User: The target is a small CPxCG-related zinc finger protein from Pseudobacteriovorax antillogorgiicola: MTCPRCQMDGKLKKRPFGEQAIAALVVWGELDQRLVDQPICEDCYEELRETLIERESEIPNAAQTVGQAS

The starting design is a 94-residue minibinder: QQQQQQQQLRQALQLIFNFFRRKKELFEELEEEEEEEEEEEEELIKQAEEFQQSIAQSFPNPELAQKVITAVRILVERRIKIKKLLKEKKKKNN

Folding the sequences together gives this model.
Amino acid sequence: MTCPRCQMDGKLKKRPFGEQAIAALVVWGELDQRLVDQPICEDCYEELRETLIERESEIPNAAQTVGQAS
Amino acid sequence: QQQQQQQQLRQALQLIFNFFRRKKELFEELEEEEEEEEEEEEELIKQAEEFQQSIAQSFPNPELAQKVITAVRILVERRIKIKKLLKEKKKKNN
């Protein structure tokens, strides 16, 4: 099957991100809105996951807006 | 310039997170019968449209504002779709 993100043939799997991860990836321009919750290849998934890890400091803690947790 | 852009990106995400955190709390308390769930979906859509309009009018970076508007739309549509899928599984099991 052809991956909709990278156009390479391979095994595709639906690997949902949480809402905050989706918001970050869309706002950063790293994930096309049409690909949210779509099956993608393992390489594309790992790339998005690594981006979330590398840029974790740019994601606000939801607790900061209600109260601080450490 | 890069520091200013990073601050705006963080602010944009914070506004999105605040919007969905408060709506999640309301929906969890009001989860009841099927007819009331449809009213909850209509209210969520209405509030998301009002929030998106506020972002379009007041957020200083228009390209980033559009990305915020897009992110909100996608997450609202996703919540509605997930609820419909869960209802279909519940109905099929009956």

How does it sit?

Advisor: All structures and outcomes here are computed predictions, not assay measurements. Binder helix 1 lays L9, L13 and F17 across the target's W28, A23, V27 and P60. Binder helix 3 covers target I22, V26 and V36, while its R78 and R79 form salt bridges with target D37 and E19. Each design builds on the reference, the best so far.

User: What does I16V+F17Q+L64M+R78Y do?

Advisor: It ranks far worse, with no reliable pose. Tyrosine cannot keep R78's salt bridge to target D37, and glutamine replaces a ring resting on target I59 and P60. Either loss could matter.

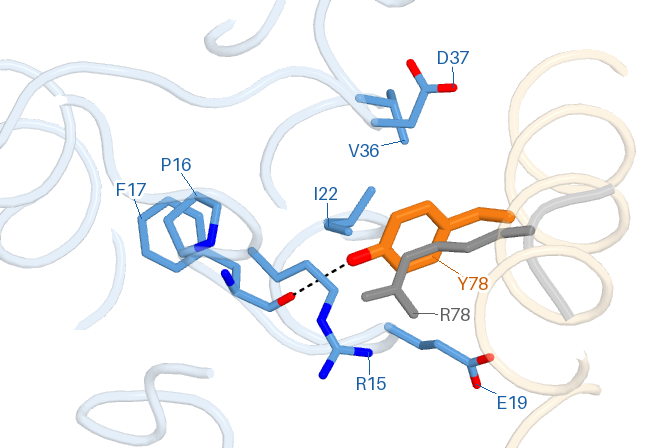
R78Y near target F17, I22 and D37, with the old side chain gray, the new one orange and target residues blue. In every panel, a dashed line is a polar contact in that particular model; a bond that most other predictions lack is treated as absent in the text.

User: And L13F+A71I+I74W+L75Y?

Advisor: Binding is predicted to weaken. Binder W74 hydrogen-bonds to target D37 and F13 reaches target W28, but the pose shifts, and binder R10 and K67 lose their contacts. The added bulk probably reseats the helices.

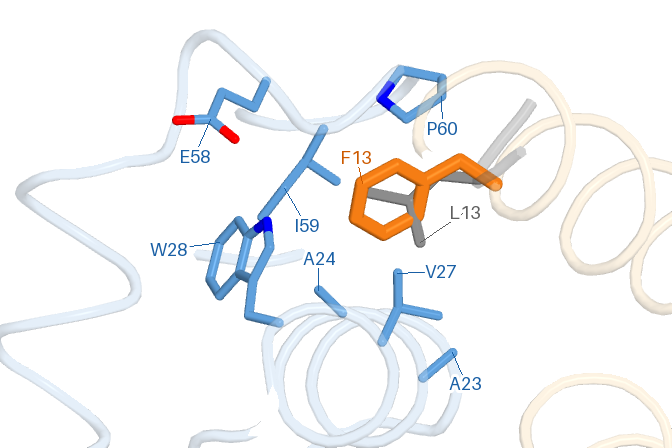
L13F beside target A24, V27, W28 and P60.

User: What about F17Y+N18G+K67E?

Advisor: This is computed to be highly unfavorable, and no dependable pose emerges. It adds a hydroxyl near target I59 and P60, reverses a charge beside target V27, and puts glycine, a poor helix former, in helix 1.

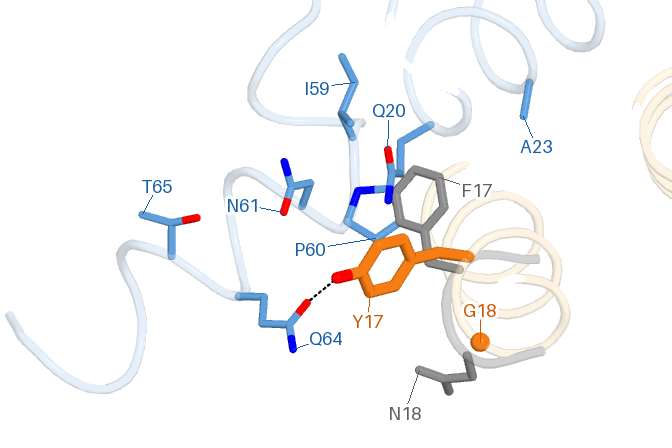
F17Y+N18G near target Q20, I59 and P60.

User: How does Q5R+E49N+V68T+T70L fare?

Advisor: It ranks better and becomes the reference. Where T70 touched target Q33, L70 meets V26, as binder I74 now does too. Binder T68 only grazes target V27, and positions 5 and 49 make no lasting contact. Better nonpolar coverage of V26 is a plausible cause, though no change is isolated.

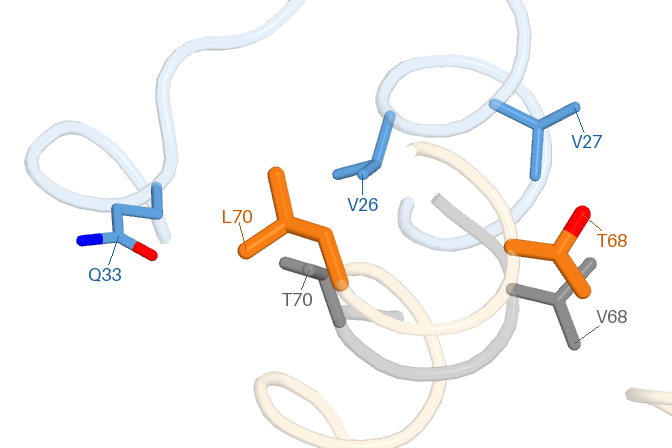
T70L+V68T by target V26, V27 and Q33.

User: And L13V+F20W+L64Y+I74M?

Advisor: Predicted binding weakens sharply, leaving the pose uncertain. Valine shortens L13, which spans target A23, A24, V27 and P60, while methionine replaces I74 against target V26 and V36. Larger rings at the edge may also interfere.

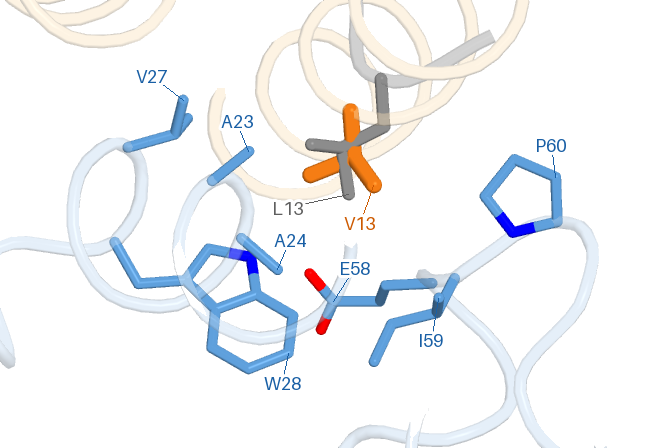
L13V among target A23, A24, V27 and P60.

User: What happens with A71F+R73N+I74Y?

Advisor: The design ranks far worse and has no trustworthy pose. Aromatic rings may crowd target V26, where binder A71 and I74 fit, and the arginine that hydrogen-bonds to target Q33 is gone.

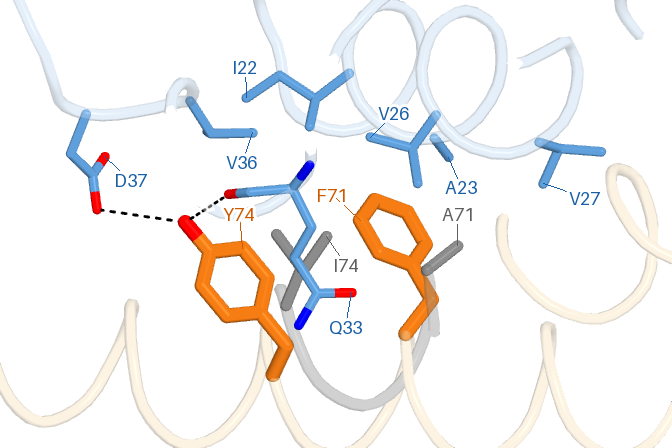
I74Y+A71F near target V26, Q33 and V36.

User: What about F17T alone?

Advisor: It is computed to be unfavorable. Threonine hydrogen-bonds to target Q20 but gives up the ring's contact with I59 and P60. Covering that nonpolar patch appears to be worth more than the polar bond.

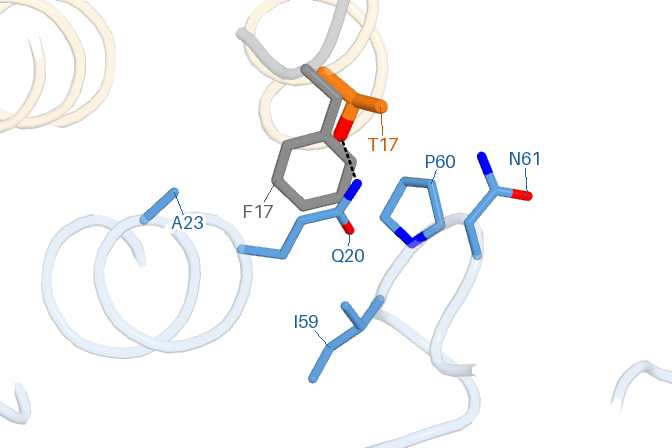
F17T beside target Q20, I59 and P60.

User: And Q14N+F17L+L70V+R73K?

Advisor: This ranks worse. Binder L17 keeps target Q20 and P60 but misses I59, and N14 only brushes P60. Binder V70 and I74 lose target V26, and K73 drops the bond to Q33. The shorter side chains seem to fall short.

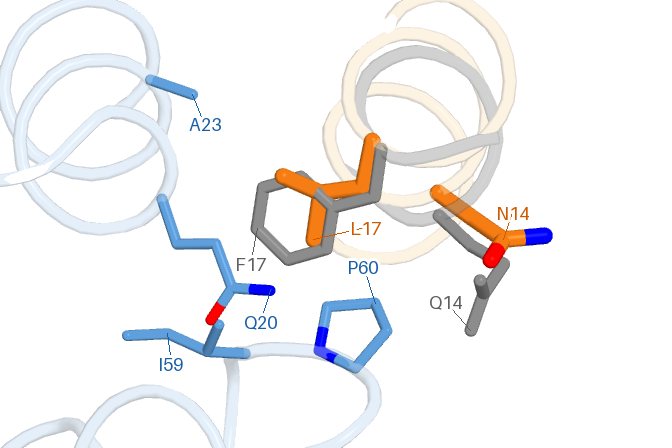
F17L+Q14N near target Q20, I59 and P60.

User: How about Q6Y+R10E+L13W+R78I?

Advisor: Binding is predicted to weaken greatly, with no settled pose. Binder E10 brings negative charge near target E58, tryptophan may overfill L13's site, and isoleucine cannot pair with target D37.

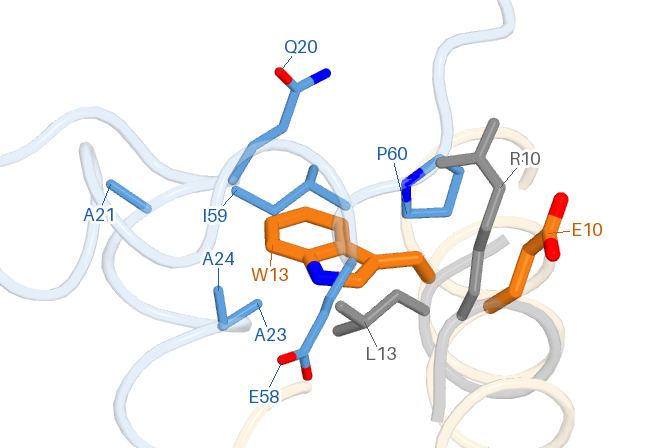
L13W+R10E near target A23, A24, E58 and P60.

User: What does L9I do?

Advisor: It is predicted to strengthen binding and joins the reference. Isoleucine keeps leucine's contact with target W28 and also touches E58, suggesting that its branching suits this edge of the site better.

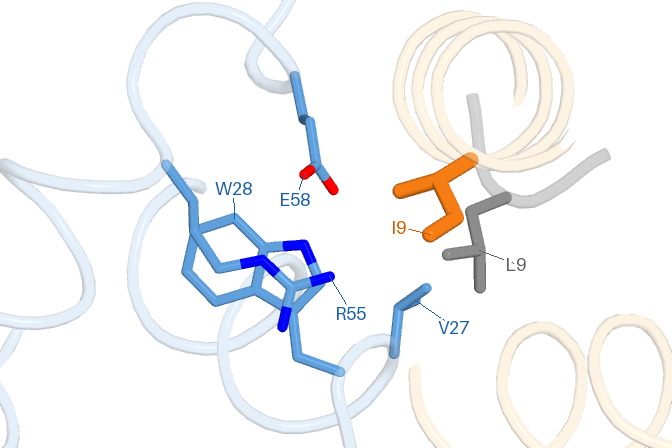
L9I by target W28 and E58.

User: And R10P+Q11D+F17I+R78Y?

Advisor: That ranks far worse, without a credible pose. Proline probably distorts helix 1, and it removes R10's hydrogen bond to the backbone of target S57. The ring on target I59 and the arginine on D37 also disappear.

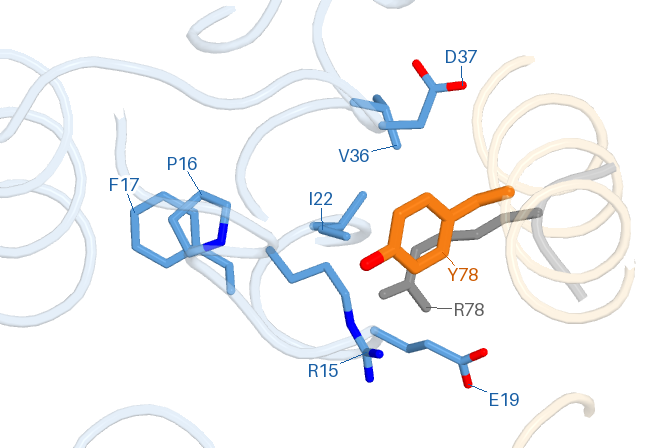
R78Y near target F17, I22 and D37.

User: What about I9Q+T68V+L70T?

Advisor: The combination is computed to be strongly unfavorable. Binder Q9 touches target V27 and W28 and hydrogen-bonds to R55, but leaves E58. Binder V68 loses its light touch on V27, T70 returns to Q33, and I74 leaves V26. This again suggests that covering target V26 matters, without proving it.

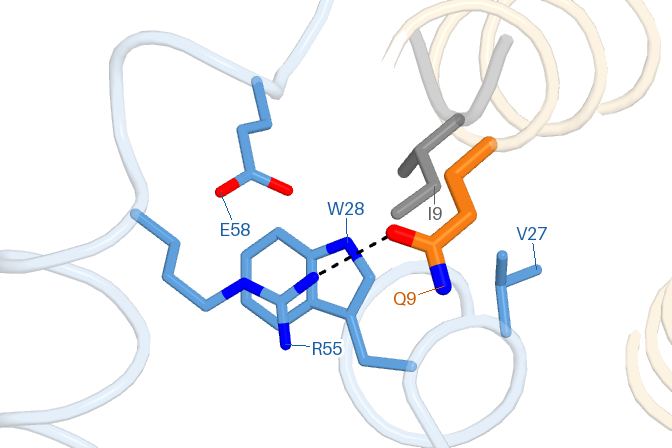
I9Q among target V27, W28, R55 and E58.

User: How does Q11A+Q52M+K81R fare?

Advisor: It ranks better and is carried forward as the reference. K81 had no stable contact, whereas R81 joins binder R78 in pairing with target D37. Arginine's reach may explain the gain, though A11 and M52, which stay off the target, could contribute.

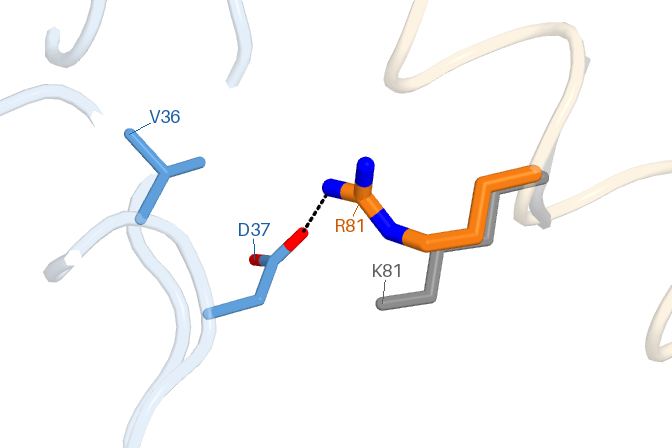
K81R beside target V36 and D37.

User: And Q6H+I9F+F17Y+T68E?

Advisor: Predicted binding is much weaker, and the pose is unresolved. Binder Q6 and I9, both against target E58, become rings, and a charge lands near target V27. The hydroxyl at binder position 17 is again a suspect, but never appears alone.

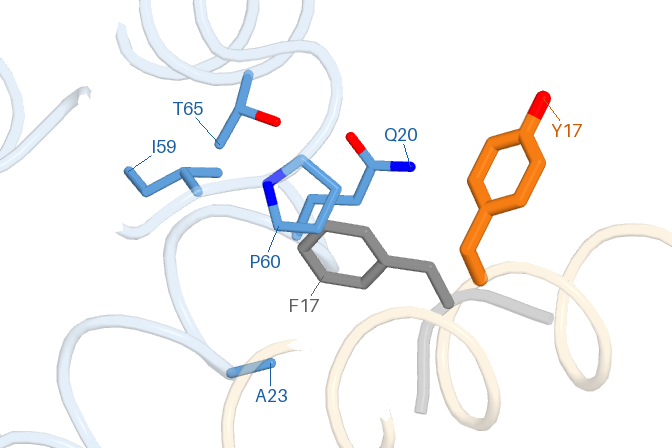
F17Y, laid onto the earlier design's pose, near target Q20, I59 and P60.

User: What about I9N?

Advisor: It ranks about the same, so I9 stays. Asparagine trades contact with target W28 for a hydrogen bond to E58. Position 9 apparently need not be hydrophobic.

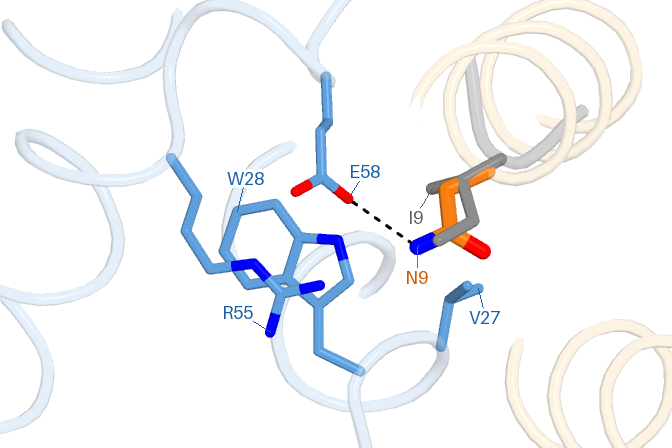
I9N near target W28 and E58.

User: And A71Y+E77R+R78K+R79Q?

Advisor: The design ranks far worse, with no convincing pose. Tyrosine may crowd target V26, binder E77's hydrogen bond to Q33 is at risk, and Q79 cannot form the salt bridge to E19. Lysine keeps R78's charge but may not bridge target D37 and the backbone of target F17.

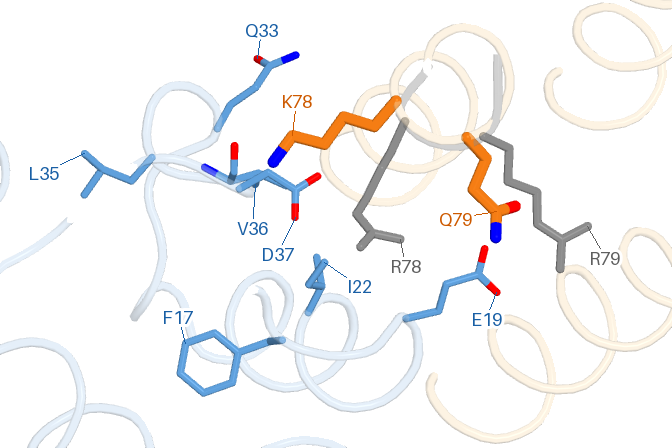
R78K+R79Q, laid onto the earlier design's pose, near target F17, E19 and D37.

User: Which design is best overall?

Advisor: The one carrying Q5R+L9I+Q11A+E49N+Q52M+V68T+T70L+K81R, which ranks far better than the start and has a confidently predicted interface: QQQQRQQQIRAALQLIFNFFRRKKELFEELEEEEEEEEEEEEELIKQANEFMQSIAQSFPNPELAQKTILAVRILVERRIRIKKLLKEKKKKNN

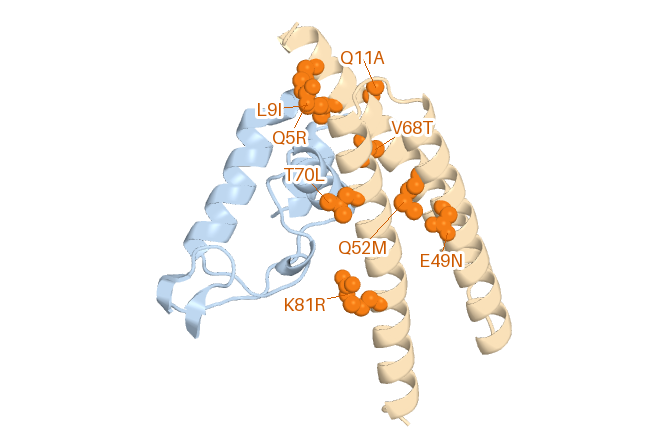
The final complex, target pale blue and binder pale orange, with side chains that differ from the start as orange spheres.

User: What does this target want from a binder?

Advisor: The predictions favor a closely fitted nonpolar center bordered by positive charges. On helix 1, that means L13 over target A23, A24 and V27, and F17 over I59 and P60. Binder position 9 takes isoleucine or asparagine, both reaching target E58.

On helix 3, they favor L70, a small A71 and I74 around target V26, with L75 on I22. Arginines at binder positions 78 and 81 pair with target D37, and R79 with E19.

They disfavor trading binder F17 for a small polar residue. Aromatics at 13, 71 or 74, replacing R78, and glycine or proline in helix 1 also look best avoided, although that evidence comes only from combined changes.